# Designing a minibinder against a bacterial CULT domain-containing protein

The target is a bacterial CULT domain-containing protein.

Target sequence: MDVSACFRESDFPAQGPVLEDMDSSELDESGRSALLCRTCGQPVTHLRDRIAVGGKHVHALFNPSGILFEVGCFGQAPGCRFEGEFTHAFTWFAGYAWRFAMCRRCAAHLGWEYRGADGGFAGLIMAELRESQS

Starting binder sequence: SEEEEEVMRILEAIARRALEFVRKNPKNQSFYQQMQLESGNYLEIYIEVEREGGKVRVYIYYRVIRNQ

All structures and binding outcomes described here are computed predictions, with no experimental measurement behind them.

## E38->L/R63->Y

With E38->L/R63->Y, the modelled interface improves, and this variant becomes the running best. Binder loop residue 38 still rests against target F90, now with a hydrophobic side chain that plausibly suits the ring better than a carboxylate. On the binder's third strand, Y63 gives up arginine's salt bridge to target D11 and lies against target S10 through P13, while binder Y32, E44 and Y46 lose contact with target F12. Neither change can be credited alone.

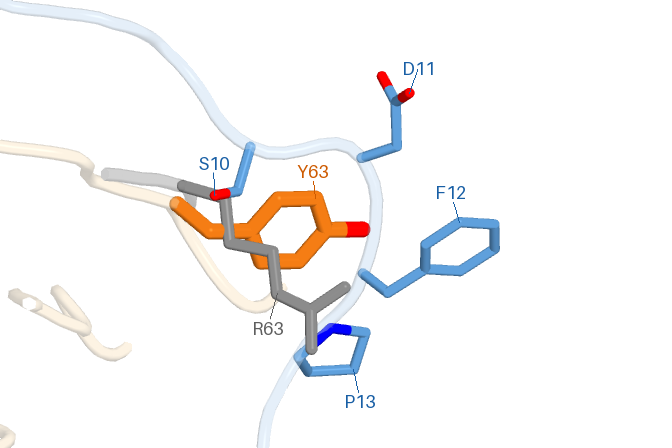
R63->Y beside target S10, D11, F12 and P13, with the old side chain in gray, the new one in orange and target residues in blue. The close-ups each come from a single predicted structure, whose polar contacts are dashed; the text counts only contacts that most of the models share.

## I14->V

Predicted affinity falls with I14->V, so isoleucine stays. This position on the binder helix contacts target F62 either way, but valine is a carbon shorter and probably fills the space beside the ring less well. Binder F31 also loses contact with target A60, and new backbone hydrogen bonds from the binder's third strand evidently do not compensate.

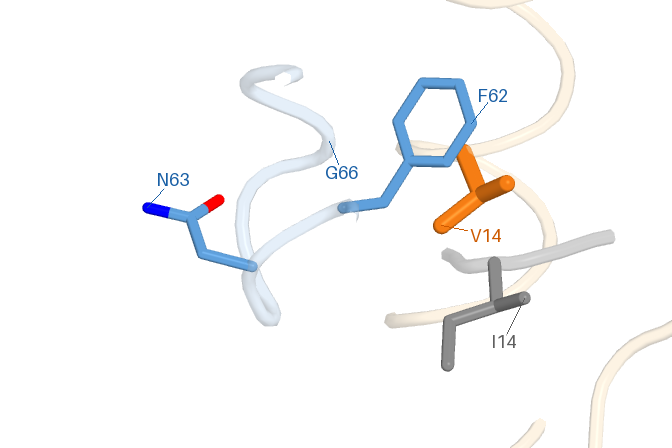
I14->V with target F62, N63 and G66.

## Y32->W

Y32->W leaves predicted binding about the same and is not kept. Tyrosine, on the binder's first strand, touches target A14, whereas the larger tryptophan finds no steady partner. The lost contact appears to contribute little.

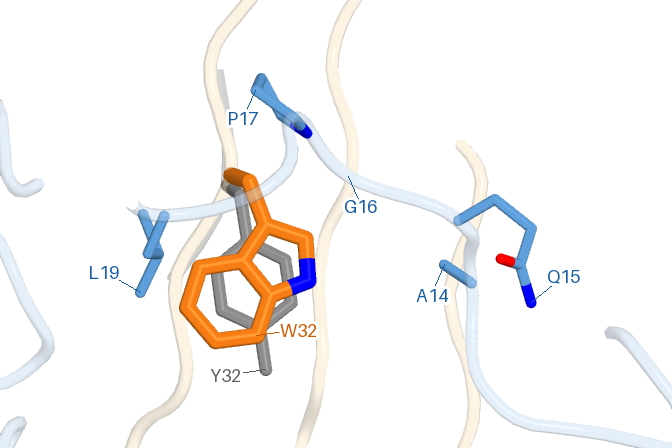
Y32->W near the target segment from A14 to L19.

## Y62->S/Y63->R

The variant Y62->S/Y63->R is predicted to bind better and becomes the running best. Binder Y62 forms backbone hydrogen bonds with target R8 and S10 and lies against R8 and E9, while serine only grazes target F7 in this model. The restored binder R63 contacts target F7, E9 and S10, hydrogen bonding to both the side chain and backbone of S10. A smaller neighbour may let arginine settle differently than at the start, although the changes are not tested separately.

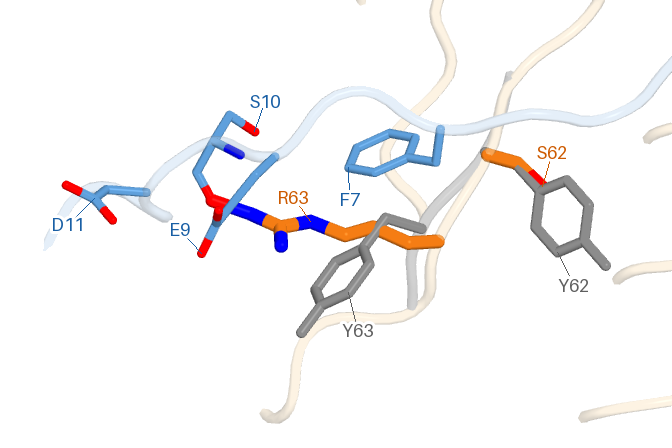
Y62->S/Y63->R with target F7, E9, S10 and D11, the old binder superimposed on the new pose.

## Q33->Y

Q33->Y makes the modelled interface deteriorate sharply, and glutamine is retained. From the binder's first strand, Q33 lies against target L61 and F62 and hydrogen bonds to the F62 backbone. Tyrosine keeps both neighbours and reaches target W92, but the hydrogen bond disappears and the pose shifts. The site seems to need an amide that matches the exposed backbone more than it needs extra aromatic surface.

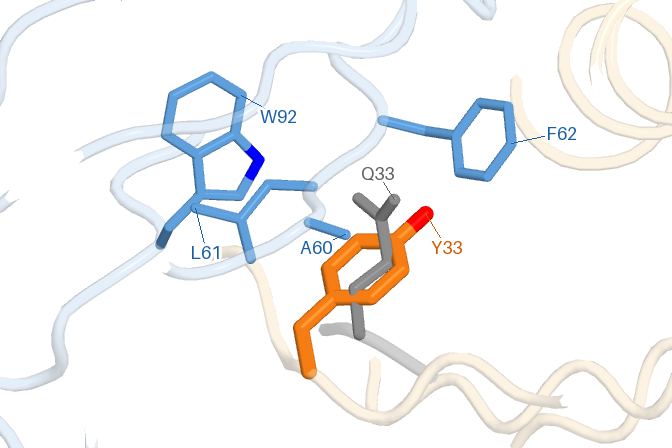
Q33->Y among target A60, L61, F62 and W92.

## Q29->R/Y46->R

Predicted affinity rises with Q29->R/Y46->R, and both changes are carried forward. On the binder's first strand, Q29 has no steady partner, whereas arginine forms a salt bridge with target E70. On the second strand, Y46 touches target R8, and its replacement makes no lasting contact in this model. The new charge pair is a plausible source of the gain, as is a better electrostatic match to this acidic target, but neither change is isolated.

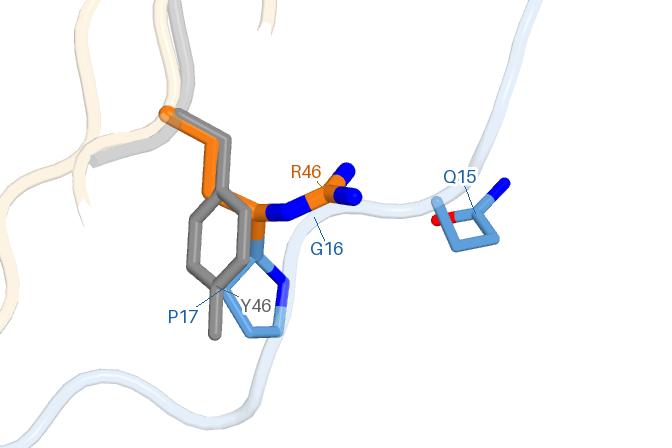
Y46->R near target Q15, G16 and P17, with the old binder overlaid on the new pose.

## A13->G/R17->N

The pair A13->G/R17->N is predicted to be damaging and is discarded. Both positions lie on the binder helix, facing a target turn. A13 sits against target S65, while glycine only brushes S65 and G66. N17 replaces arginine's packing against target G66 with a hydrogen bond to its backbone, and binder F31 loses target L68. Looser packing or a less stable helix could be responsible, since both new residues are poor helix formers.

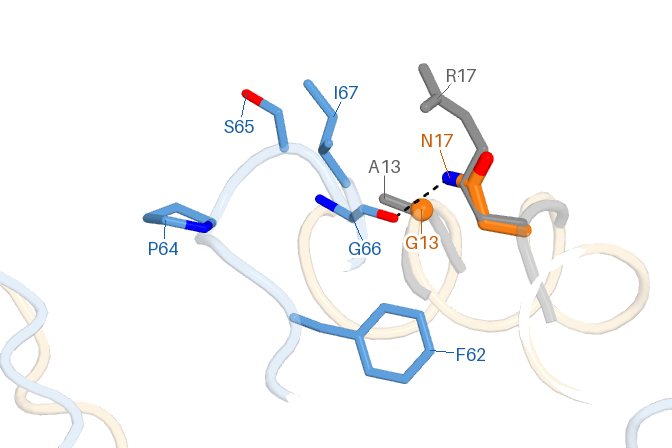
A13->G/R17->N beside target F62 and the stretch from P64 to I67.

## R17->M/R23->Y

R17->M/R23->Y is predicted to bind far worse, leaving the running best in place. Methionine on the binder helix contacts target G66 just as arginine does. Further along the helix, R23 only grazes target V3, and tyrosine has no steady partner. These small contact differences do not explain so large a loss.

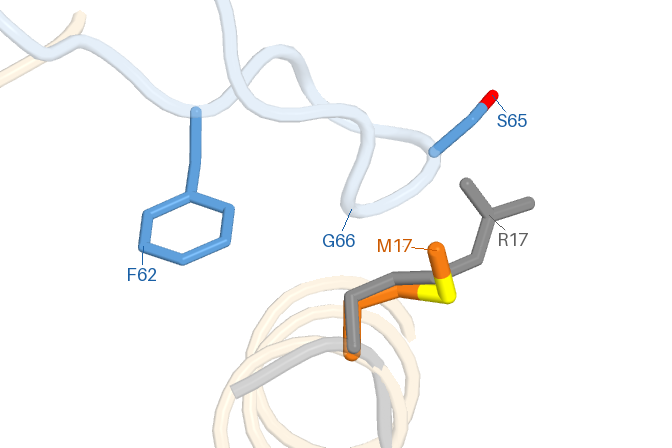
R17->M near target F62, S65 and G66, with the old binder superimposed on the new pose.

## I14->N/S62->Y

With I14->N/S62->Y, predicted affinity falls steeply, and the variant is dropped. In the running best, binder I14 rests on target F62, and binder S62 is modelled with backbone hydrogen bonds to target R8 and S10. The variant cannot be placed reliably on the target. Tyrosine occupies position 62 in earlier designs that do dock, so suspicion falls more on the polar asparagine at a hydrophobic contact, though this is an inference.

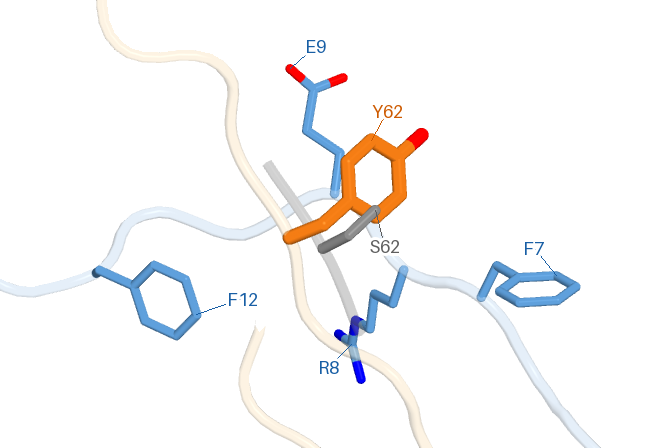
S62->Y with target F7, R8, E9 and F12.

## R17->G

R17->G is predicted to be advantageous and gives the new running best. Arginine lies against target G66, whereas glycine only lightly touches target F62 and G66. Elsewhere on the binder helix, I10 gains contact with target F90. Removing the side chain may let the helix seat more snugly against the target turn, outweighing glycine's usual cost to helix stability.

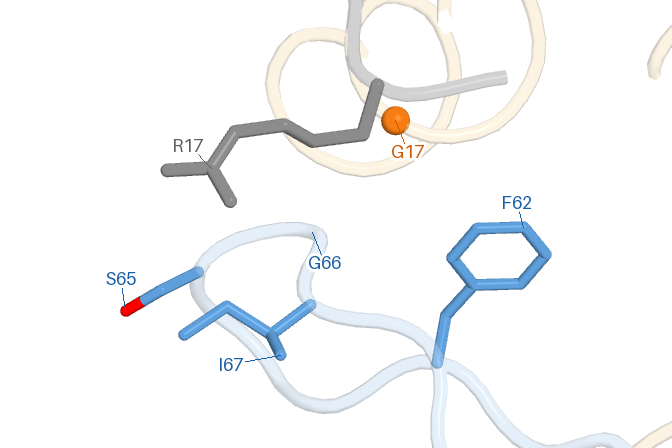
R17->G facing target F62, S65, G66 and I67.

## K55->V/V58->A

The changes K55->V/V58->A are predicted to be tolerated, with no clear gain, and are not kept. Both lie on the binder's third strand. Contact with target D2 becomes marginal at position 55. V58 touches target A5 and forms backbone hydrogen bonds with S4 and C6, whereas A58 bonds to the D2 backbone instead. This suggests that the strands can pair in another register at little predicted cost.

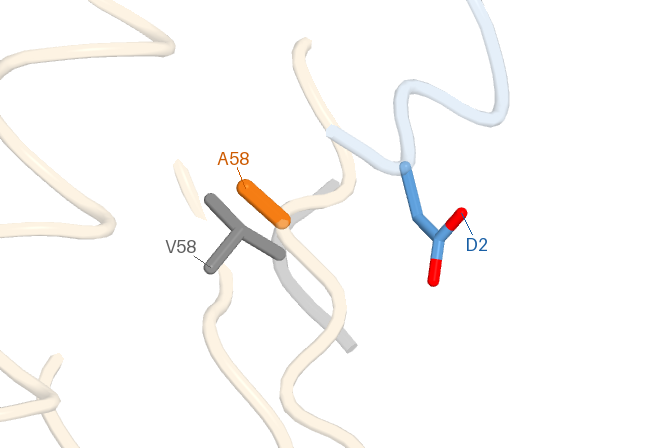
V58->A and target D2, with the old binder overlaid on the new pose.

## L11->E/G17->W

The modelled interface deteriorates severely with L11->E/G17->W, and both changes are discarded. No reliable pose emerges, so only the old contacts can guide interpretation. Binder L11 lies against target F7, a hydrophobic partner ill suited to glutamate. Tryptophan at binder position 17 adds great bulk where glycine approaches target F62 and G66. Either change could disrupt docking of the helix.

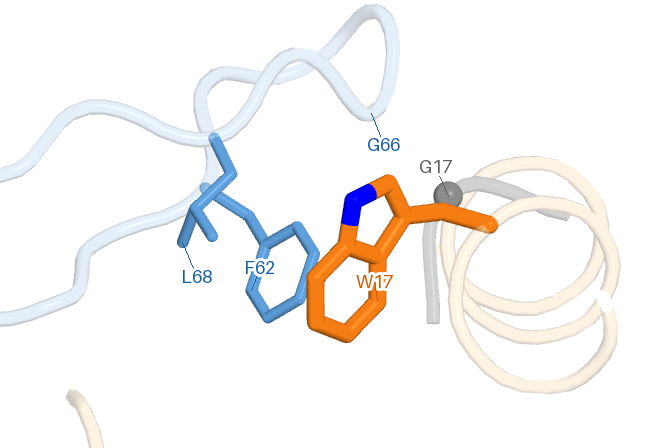
G17->W with target F62, G66 and L68.

## Y59->R

Predicted affinity holds roughly steady with Y59->R, and the running best is unchanged. Tyrosine on the binder's third strand lies against target C6, while arginine forms a salt bridge with target D2. A charge pair so near the target's chain end is probably exposed to water and may offer little net benefit.

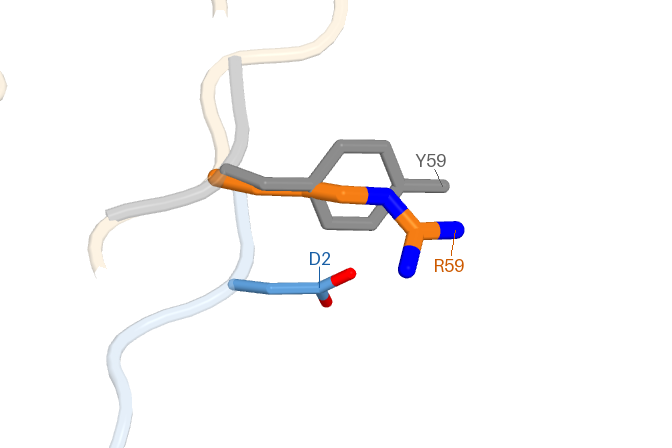
Y59->R and target D2, with the old binder superimposed on the new pose.

## I10->F/G17->R

The variant I10->F/G17->R is predicted to bind much worse and is set aside. Binder I10 contacts target P64 and F90, whereas phenylalanine lies along F62, N63 and P64 and loses F90. Binder R17 meets target G66 and I67, and binder M35 gains target W92. Restoring arginine undoes an earlier predicted gain, and the larger ring may further unseat the helix, but their shares are unresolved.

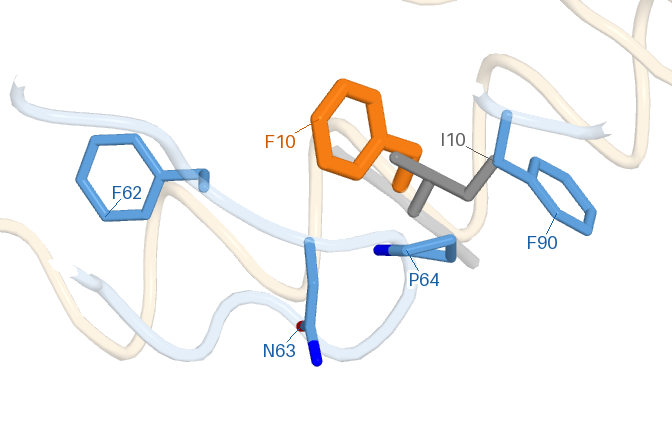
I10->F among target F62, N63, P64 and F90.

## F21->Y/K55->A

F21->Y/K55->A makes no appreciable difference to predicted binding and is not carried forward. On the binder helix, tyrosine preserves phenylalanine's contact with target L68, suggesting room for the hydroxyl. Alanine at binder position 55 loses contact with target D2, which again appears dispensable.

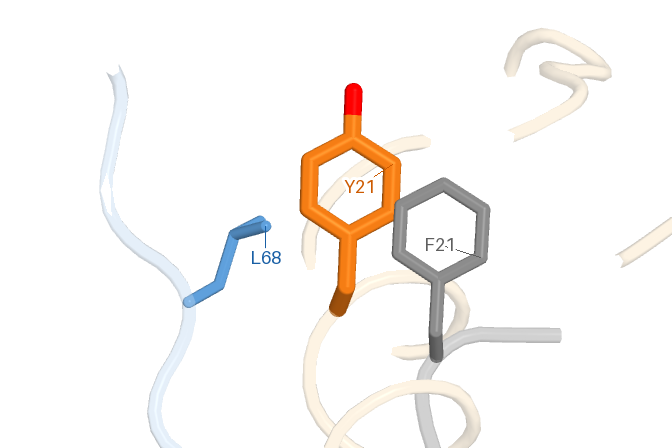
F21->Y beside target L68.

## K55->R

With K55->R, the modelled interface is about as good as before, and lysine stays. Arginine keeps the positive charge on the binder's third strand but makes no steady contact with target D2. Together with the valine and alanine variants, this suggests that the side chain here matters little.

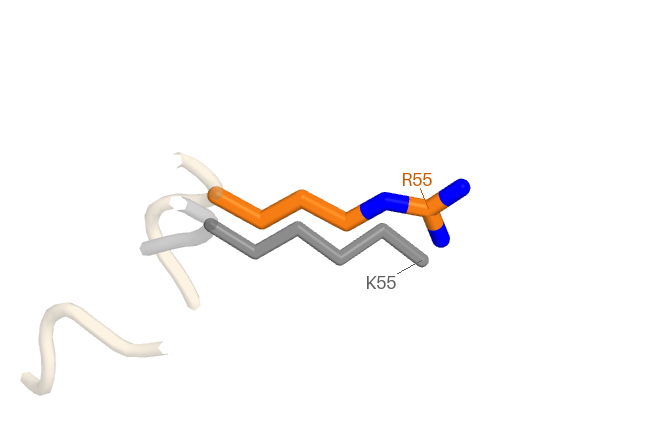
K55->R with the old binder overlaid on the new pose and no target residue near enough to be drawn.

## Y59->Q

Y59->Q is predicted to be neutral and is not adopted. Glutamine on the binder's third strand gives up tyrosine's contact with target C6 and only skims S4. As with arginine here, losing the ring carries no evident cost.

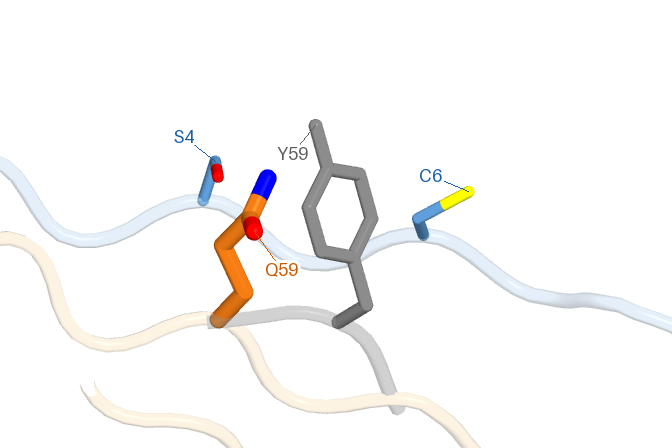
Y59->Q near target S4 and C6.

## What the predictions favor

The best design overall carries R17->G/Q29->R/E38->L/Y46->R/Y62->S, with position 63 back at its original arginine. It is predicted to bind far better than the start, and its interface is modelled with confidence.

Final binder sequence: SEEEEEVMRILEAIARGALEFVRKNPKNRSFYQQMQLLSGNYLEIRIEVEREGGKVRVYIYSRVIRNQ

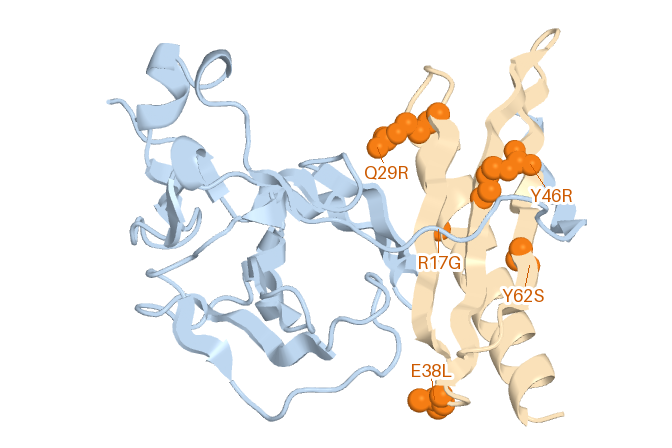
The final complex, with the target in pale blue, the binder in pale orange and side chains that differ from the start as orange spheres.

The predictions favor a binder that pairs with the target's backbone and covers its hydrophobic side chains. Binder V56, V58, I60 and S62 form backbone hydrogen bonds along target D2 to R8, and binder Q36 does so with target F90 and T91. Side chains at binder positions 32, 55 and 59 can vary with little predicted effect.

On the binder helix, the models favor aliphatic residues at I10, L11 and I14, against target P64 and F90, F7, and F62 respectively. Binder position 21 accepts phenylalanine or tyrosine against target L68, and position 17 fares best as glycine opposite target G66. Among polar contacts, the predictions favor keeping binder Q33 bonded to the target F62 backbone. Binder R29 near target E70, L38 against target F90, and S62 with R63 near target S10 also belong to improved variants, although each arrives in a pair of changes.

The predictions argue against an aromatic ring at binder position 33, a shorter side chain at 14 and bulk at 17. With less certainty, because the changes come in pairs, they also disfavor polar residues at 11 or 14, phenylalanine at 10 and glycine at 13.